The target is a GFA family protein from *Comamonas odontotermitis*.

Target sequence: MQAQCLCGAVHVTAPTFLQVHVCHCTMCQRWNGGPGFSLEGGTEVEVSGPVTRYASSEWAERAFCSRCGTHLFYRLVENNAHYLSAGLFQDEDGLQLTQQIYIDEKPAYYALANEVCTLTGAQFMARHEGGEA

Starting binder, a helical minibinder: GLSPAQEIRLTVRKLMEEMKKHFDGPYSAVVVQQKLREAFRKYLDTGDFSEVEKVLKKTLKGEELEEAIRVARRKMRRVRRKYRRRKRRQ

This is the structural model for those sequences.
Amino acid sequence: MQAQCLCGAVHVTAPTFLQVHVCHCTMCQRWNGGPGFSLEGGTEVEVSGPVTRYASSEWAERAFCSRCGTHLFYRLVENNAHYLSAGLFQDEDGLQLTQQIYIDEKPAYYALANEVCTLTGAQFMARHEGGEA
Amino acid sequence: GLSPAQEIRLTVRKLMEEMKKHFDGPYSAVVVQQKLREAFRKYLDTGDFSEVEKVLKKTLKGEELEEAIRVARRKMRRVRRKYRRRKRRQ
């Protein structure tokens, strides 16, 4: 799947992934001015053009177009996993919202009508705790 | 008593709650949680605490880091003694 930023200077190519996940955490709200809708781009993401990368921690960076500010992705440094801004892929017909996370941090002024898997931050983290019973 | 895996899970859970404000999003938090669990398992097997310290250093600093290391080391040293004692009796 392919996309470009608002001004067209940045181009993104990634494997096809049609499930949209939304994060309501306060960091996503501050970064996006709303919840973060993303696609899992994996490790094989190609980006060309004027990109600024902001190291938001030692674990991850956030990237945007240097010219127009269009948000592109969140990338994990450890494994090179990319979480692409879903709004970049406006011409994709298969996109479906399948998960909401950090619903306990969502501002009260909106709600999504979609009836999909919905997790608090604690529930999301607990699902990633592997372990034995 | 709790199994070594259960002790690791509880210790990691406590550390993650204490570090919550230092994460820049949910996906980095997942990586840290997994790396801590793996690092504590390595400590139980080898006695080498360095991987735990490495993960904590990338997330915390200063007095917060030193306290987290001290508390985690004390707890896991006790867990490892029980683990080694059980293995010798098998």

The structures and the binding effects described here all come from computational prediction; none of them was measured in an experiment.

The first step was the substitution Y27→I, and it left the design about as likely to bind as the starting binder, by the model. Y27 sits near the start of the binder's second helix, where its ring lay against the target's Y74, L76, Y83 and F124. Isoleucine kept the contacts with Y74, L76 and Y83 but no longer reached F124. Elsewhere, the binder's P26 picked up a contact with the target's C25, while V31 lost one with E78. The pocket is largely nonpolar and aromatic, so a smaller greasy side chain probably suits it about as well as a ring. The starting binder remained the current lead, with tyrosine at 27.

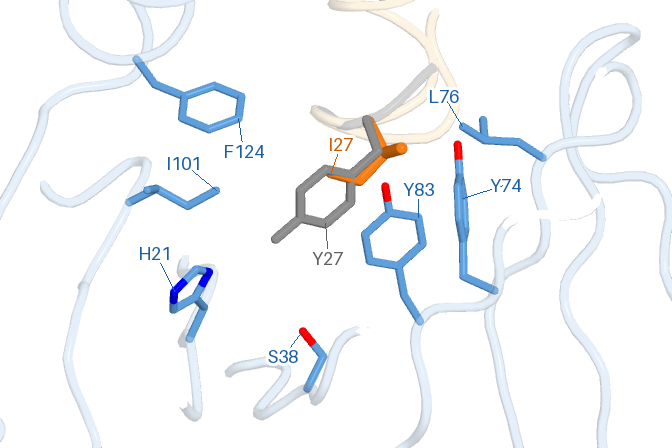
Close-up of Y27→I, with the old side chain in gray, the new one in orange and target residues in blue, among them Y74, L76, Y83 and F124. Dashes in these pictures mark polar contacts in a single prediction; some don't hold up in repeat predictions, and the text doesn't count them.

Next came D24→P, in the loop just before the second helix. The model rated this version less likely to bind than the current lead. In the lead, the side chain of D24 hydrogen-bonded to the target's S56, S57 and Y74, and to the backbone of S57, while its own backbone hydrogen-bonded to R62. Proline kept the backbone bond to R62 and still touched S56 and S57, but the side-chain hydrogen bonds were gone. A new salt bridge between the binder's K20 and the target's E105 did not make up the difference. The likely reason is that proline's side chain has no polar group to offer a patch rich in hydroxyls. Aspartate stayed.

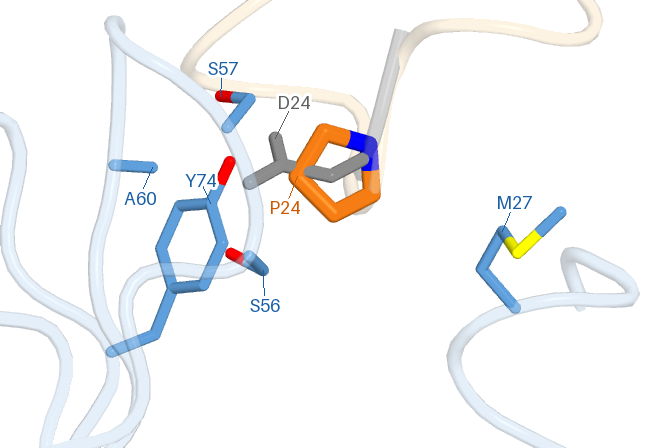
Close-up of D24→P, with the target's S56, S57 and Y74 among the residues drawn.

The same position was then given a long, positively charged side chain, D24→R. By the model, this too was less likely to bind than the lead. Arginine touched only S56 of the target, and the hydrogen bonds the aspartate side chain had made to S56, S57 and Y74 disappeared. The backbone bond to R62 survived, and the binder's R37 gained a hydrogen bond to the backbone of the target's E129. Arginine can form hydrogen bonds, so polarity alone was not enough here; its size and its positive charge, close to the target's own R62, may both have counted against it. The lead did not change.

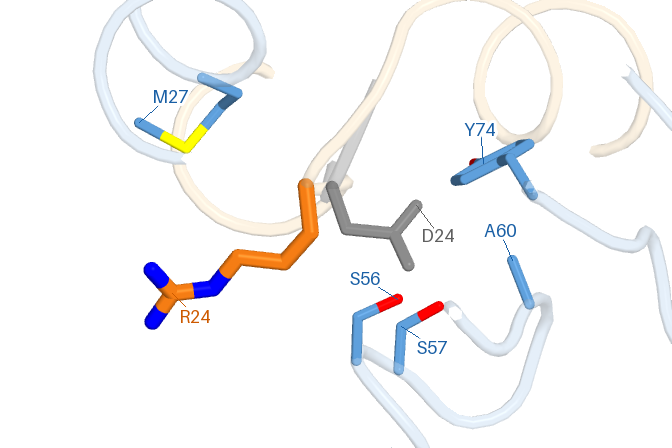
Close-up of D24→R, with the target's S56, S57 and Y74 among the residues drawn.

D24→T tested a side chain close to aspartate in size, with a hydroxyl in place of the charged group. It was again less likely to bind than the lead, by the model. Threonine came nearer to the original pattern than the other replacements so far: it hydrogen-bonded to the target's S56, rested against it, and kept the backbone bond to R62. What it lost was everything aspartate had done with S57 and Y74. A single hydroxyl probably cannot serve as many polar partners as a carboxylate can. Aspartate was kept once more.

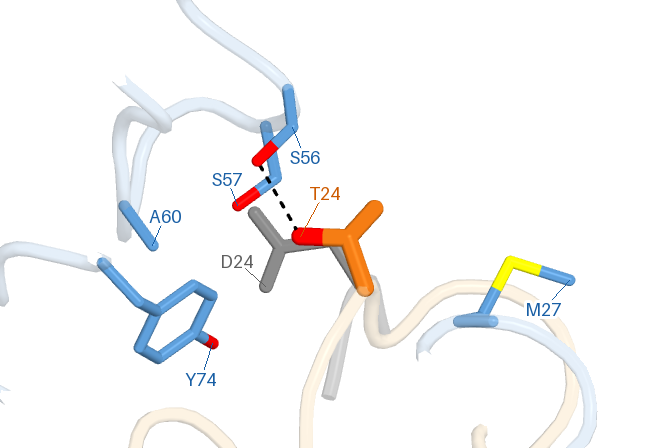
Close-up of D24→T, with the target's S56, S57 and Y74 among the residues drawn.

With S28→R, the step moved one turn into the second helix, and the outcome was a large drop: the design was much less likely to bind than the lead, by the model. S28 is a small residue that hydrogen-bonded to the target's Y74 through both its side chain and its backbone. Arginine kept only the backbone bond to Y74, while its long side chain hydrogen-bonded to S57 and lay against W59. At the same time, the neighboring D24 lost its contact with S57 and its hydrogen bond to that residue's backbone. The large side chain probably crowded a spot that suits a small one, at the expense of D24. Serine stayed in the lead.

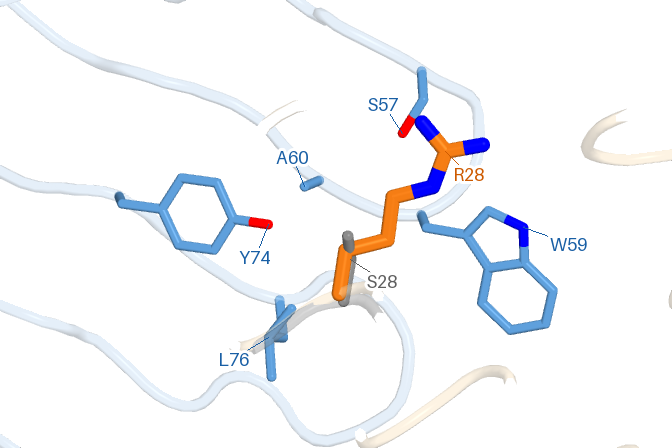
Close-up of S28→R, with the target's S57, W59 and Y74 among the residues drawn.

K35→Y, further along the second helix, made little difference: the model judged it about as likely to bind as the lead. The lysine had formed a salt bridge with the target's E78 and rested against it. Tyrosine exchanged that for a hydrogen bond to E78 and added a contact with the aromatic W59. Changes also appeared around D24, which gained a salt bridge with the target's R62 but lost its contacts with S57. Both side chains have a polar group for E78, and tyrosine's ring also suits W59, which may be why the loss of charge cost so little. The lead kept its lysine.

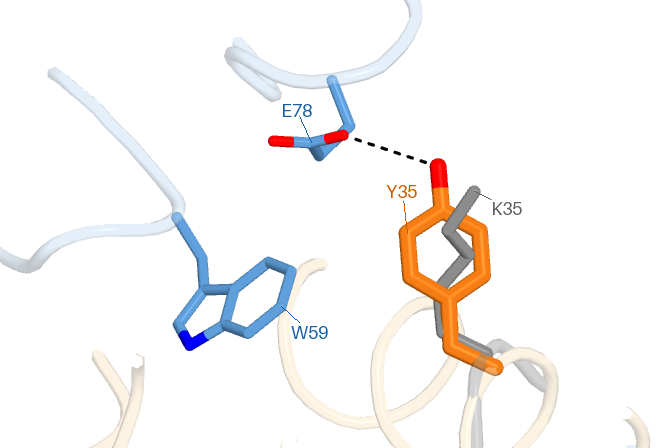
Close-up of K35→Y, with the target's W59 and E78 drawn.

Q33→F replaced a polar side chain on the second helix with an aromatic one, and it was no more and no less likely to bind than the lead, by the model. Q33 had hydrogen-bonded to the backbone of the target's M125 and H128 and rested against M125 and E129. Phenylalanine kept only the contact with E129. Two gains appeared elsewhere, with the binder's A5 touching A133 and R37 hydrogen-bonding to the backbone of E129. Whether those gains offset the lost hydrogen bonds cannot be told from the contacts, but this position seems tolerant. Glutamine was retained.

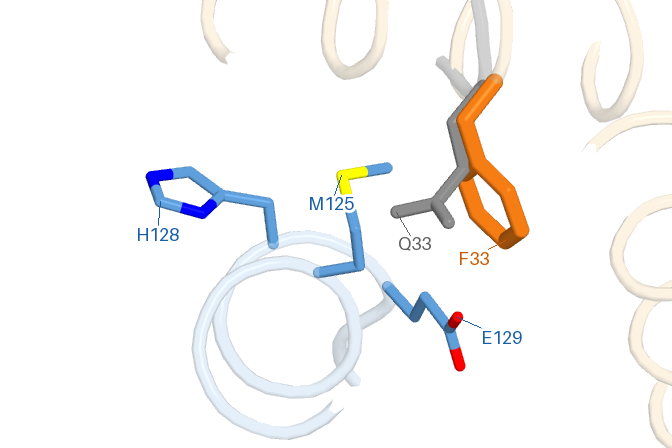
Close-up of Q33→F, with the target's M125, H128 and E129 drawn.

The next step returned to the loop with D24→Y, and the design came out less likely to bind than the lead, by the model. The tyrosine ring leaned on the target's M27 and S56, and the backbone bond to R62 persisted. Yet the side-chain hydrogen bonds to S56, S57 and Y74 were all missing, even though tyrosine carries a hydroxyl of its own. As with proline, K20 formed a salt bridge with the target's E105, again without rescuing the design. A bulky ring is probably a poor stand-in for a short, charged side chain among these serines. Aspartate held its place.

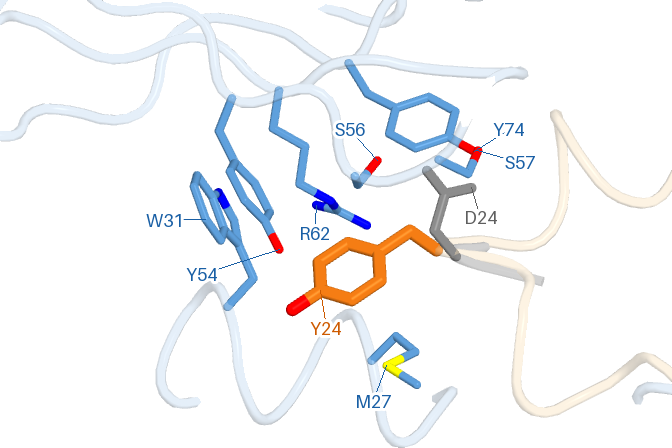
Close-up of D24→Y, with the target's M27, S56, S57, R62 and Y74 among the residues drawn.

V55→I added a single methylene group to a residue on the binder's third helix. The model saw no real change in how likely the design was to bind. Valine had rested against the target's W59, and isoleucine did the same. The binder's K35 also came into contact with W59. Since both side chains are greasy and branched, the swap probably changed little of what the tryptophan meets on this side. The lead went forward with valine at 55.

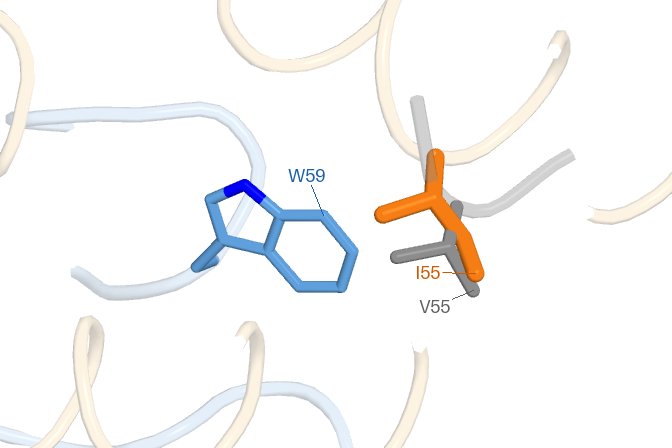
Close-up of V55→I, with the target's W59 drawn.

The same small enlargement was then made on the second helix, V32→I. This version was more likely to bind than the lead, by the model, and so became the new lead. V32 had rested against the target's W59, and so did the isoleucine that replaced it. K35 gained a contact with W59 here as well, but it had done so with V55→I, which brought no improvement, so that contact is unlikely to be the whole explanation. A slightly larger greasy surface against the tryptophan is a plausible reason, though the listed contacts do not prove it. From here on, the lead carried I32.

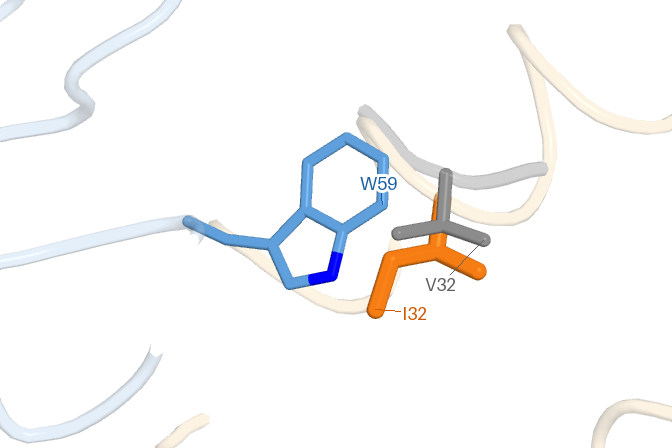
Close-up of V32→I, with the target's W59 drawn.

Position 28 was revisited with S28→V, a greasy side chain much smaller than arginine. It was less likely to bind than the new lead, by the model, though the drop was not as large as arginine's had been against the earlier lead. Valine touched the target's W59 and kept the backbone bond to Y74, but the side-chain hydrogen bond to Y74 was lost. Contacts also went missing nearby: D24 with Y74, P26 with F124 and V30 with M125. Valine cannot form the side-chain hydrogen bond that serine made, which probably accounts for part of the decline. Serine remained.

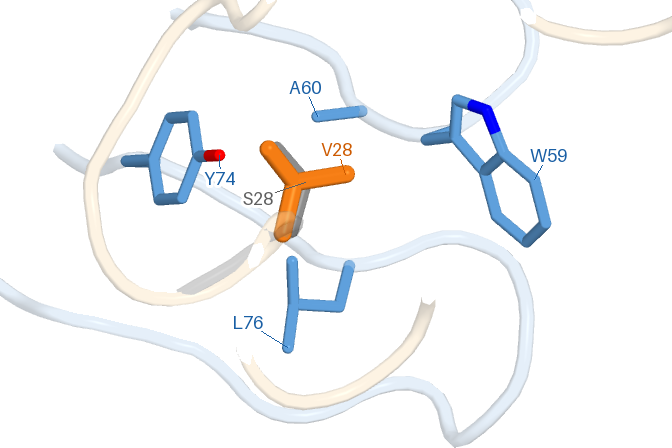
Close-up of S28→V, with the target's W59 and Y74 among the residues drawn.

Q33→M gave position 33 a flexible, nonpolar side chain, and the design was roughly as likely to bind as the lead, by the model. The glutamine's hydrogen bonds to the backbone of the target's M125 and H128 were lost, but methionine lay against M125, H128 and E129. At the loop, D24 gained a salt bridge with R62 and a backbone hydrogen bond to Y74, while giving up its side-chain contacts with Y74 and its backbone bond to R62. Wider greasy contact may have paid for the missing hydrogen bonds. Glutamine stayed in the lead.

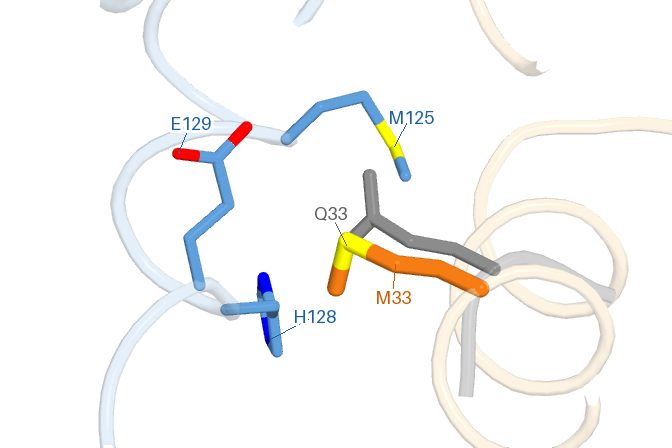
Close-up of Q33→M, with the target's M125, H128 and E129 drawn.

V55→I was then tried again, this time alongside I32. Once more the model found the design about equally likely to bind. Isoleucine rested against the target's W59 just as valine had, and no other contact changed. The extra bulk that accompanied a gain at position 32 seems to add nothing from the third helix, whether or not I32 is present. Valine was kept.

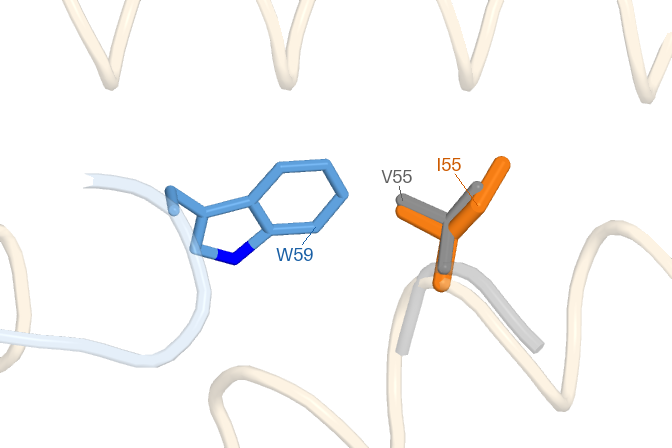
Close-up of V55→I in the lead carrying I32, with the target's W59 drawn.

G25→S, in the loop beside D24, made the design more likely to bind than the lead, by the model, and it was carried forward. Glycine has no side chain, and it had come only loosely near the target's M27, R62 and Y74. Serine hydrogen-bonded to Y74 and rested against it. P26 also gained a contact with C25. There were losses too: D24's hydrogen bond to the backbone of S57, S28's backbone bond to Y74, and R37's contact with E129. A small polar side chain next to the tyrosine's hydroxyl is the likeliest source of the gain. The lead now held both I32 and S25.

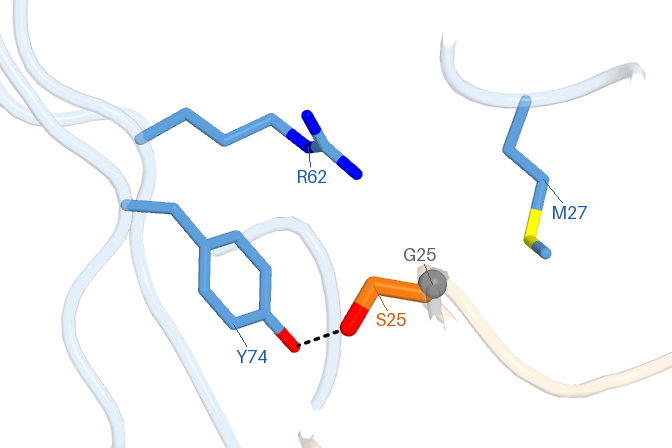
Close-up of G25→S, with the target's M27, R62 and Y74 drawn.

E67→K reversed a charge on the binder's fourth helix, and the design was neither more nor less likely to bind, by the model. Neither the glutamate nor the lysine had a steady contact with the target. The only change listed was a contact between the binder's R37 and the target's E129. A residue this far from the interface would be expected to matter little to binding, even when its charge flips. The lead kept its glutamate.

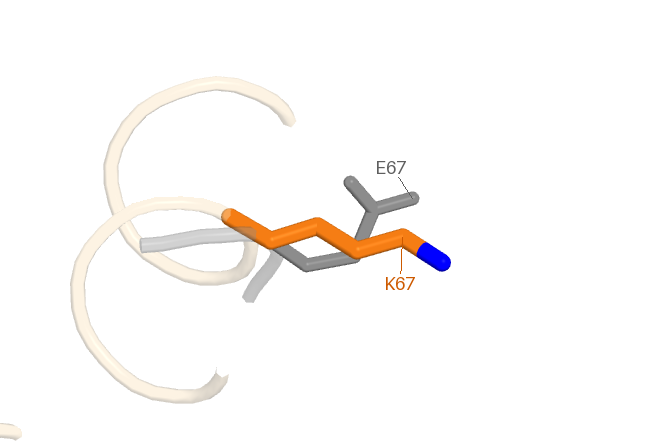
Close-up of E67→K, where no target residue is close enough to be drawn.

P26→M changed the first residue of the second helix, and the result was less likely to bind than the lead, by the model. The proline sat against the target's C23, C25, I101, Y102 and F124. Methionine held on to all of these except C25. There were gains elsewhere, including a salt bridge between the binder's R9 and the target's E132 and a contact between F23 and M27, while V31 lost its contact with E78. Because most of the local contacts survived, they do not fully explain the decline; proline's rigidity at the start of the helix may be part of it. Proline stayed.

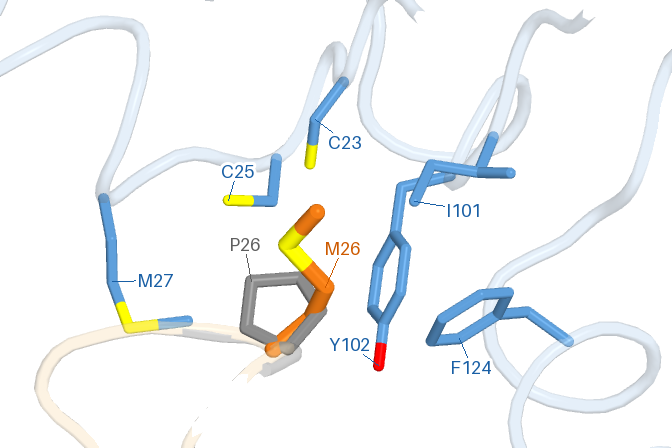
Close-up of P26→M, with the target's C23, C25, I101, Y102 and F124 among the residues drawn.

K58→W put a large aromatic residue on the third helix, and by the model the design became much less likely to bind than the lead. K58 had lain against the target's E58 and W59. Tryptophan still touched W59 but lost E58, and its neighbors suffered: V55 no longer touched W59, and T59 lost its hydrogen bond to the same residue. Bulk here probably pushed aside neighbors that share the target's tryptophan, and the positive charge near E58 was lost as well. Lysine was retained.

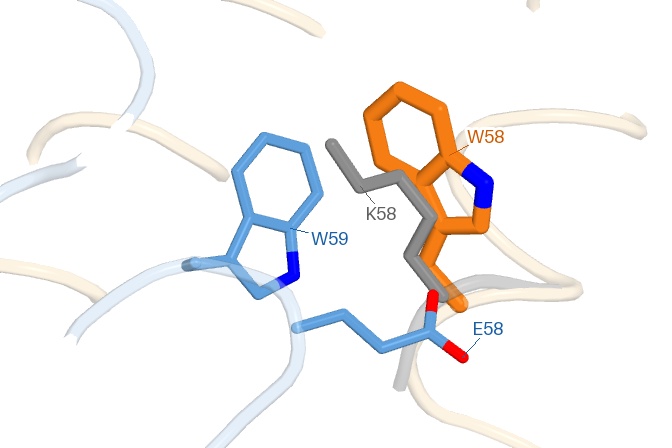
Close-up of K58→W, with the target's E58 and W59 drawn.

A29→V enlarged a small residue on the second helix, and the design was less likely to bind than the lead, by the model. Alanine had rested against the target's M125, and valine did so too. The difference lay next door, where V30 lost its own contact with M125. The added bulk may have left too little room for both side chains at that methionine, although the change in contacts is small. Alanine stayed in place.

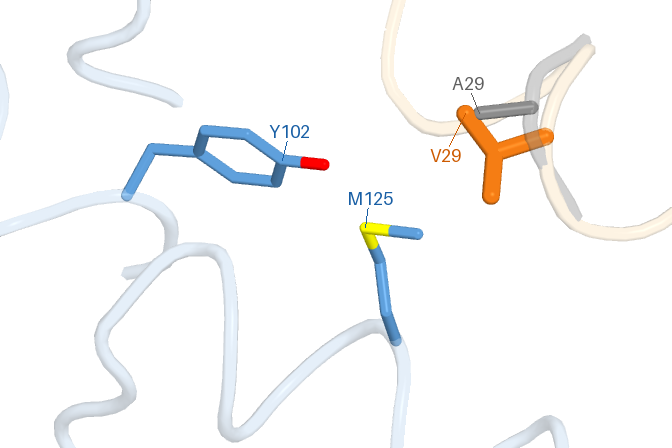
Close-up of A29→V, with the target's Y102 and M125 drawn.

S25→M replaced the recently introduced serine with a long, greasy side chain, and the design was much less likely to bind than the lead, by the model. Methionine still lay against the target's Y74 but could not keep the hydrogen bond serine had made there. The binder's R9 gained a salt bridge with E129, and R37 a contact with the same residue, yet neither came close to compensating. The loss of polarity and the added size probably both hurt in this tight loop. Serine was kept.

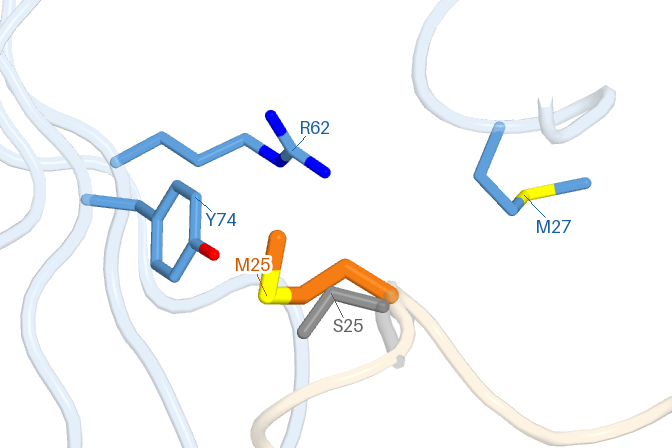
Close-up of S25→M, with the target's M27, R62 and Y74 drawn.

The best design overall was therefore the starting binder with V32→I + G25→S, predicted to be more likely to bind than the start.

Final sequence: GLSPAQEIRLTVRKLMEEMKKHFDSPYSAVVIQQKLREAFRKYLDTGDFSEVEKVLKKTLKGEELEEAIRVARRKMRRVRRKYRRRKRRQ

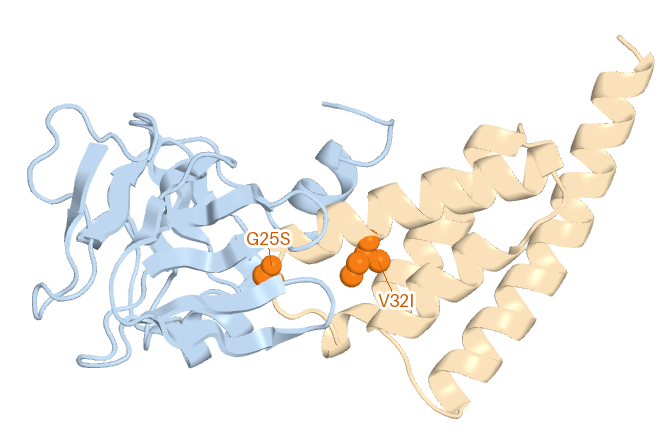
The whole final complex, with the target in pale blue, the binder in pale orange and the side chains that differ from the start shown as orange spheres.

Taken together, the predictions favor a binder that meets this target with a short polar loop followed by a mostly greasy helix. The loop faces the target's S56, S57 and Y74. At position 24 the predictions favor aspartate, since proline, arginine, threonine and tyrosine all did worse, and even threonine's remaining hydrogen bond was not enough. At 25 they favor serine, which improved on glycine, while methionine was strongly disfavored. Serine is also preferred at 28, where its side chain can hydrogen-bond to Y74; valine lowered the prediction and arginine lowered it far more.

Around the target's W59, compact greasy side chains from two helices do well. Isoleucine was better than valine at 32, but at 55 the two were equivalent, so extra bulk is not a general remedy. Lysine is the better choice at 58, where tryptophan was costly. At 35, lysine or tyrosine can partner E78.

Near the target's C23, I101, Y102 and F124, proline at 26 was preferred to methionine, for reasons the contacts only partly show. Alanine at 29 was preferred to valine beside M125. Positions 27 and 33 are more forgiving: isoleucine matched tyrosine at 27, and phenylalanine and methionine each matched glutamine at 33. Position 67 lies away from the target, and reversing its charge made no clear difference.

What the predictions advise against is bulk at 25, 28, 29 and 58, and the loss of aspartate at 24. New salt bridges at the edges of the interface did not rescue designs that had lost these central features.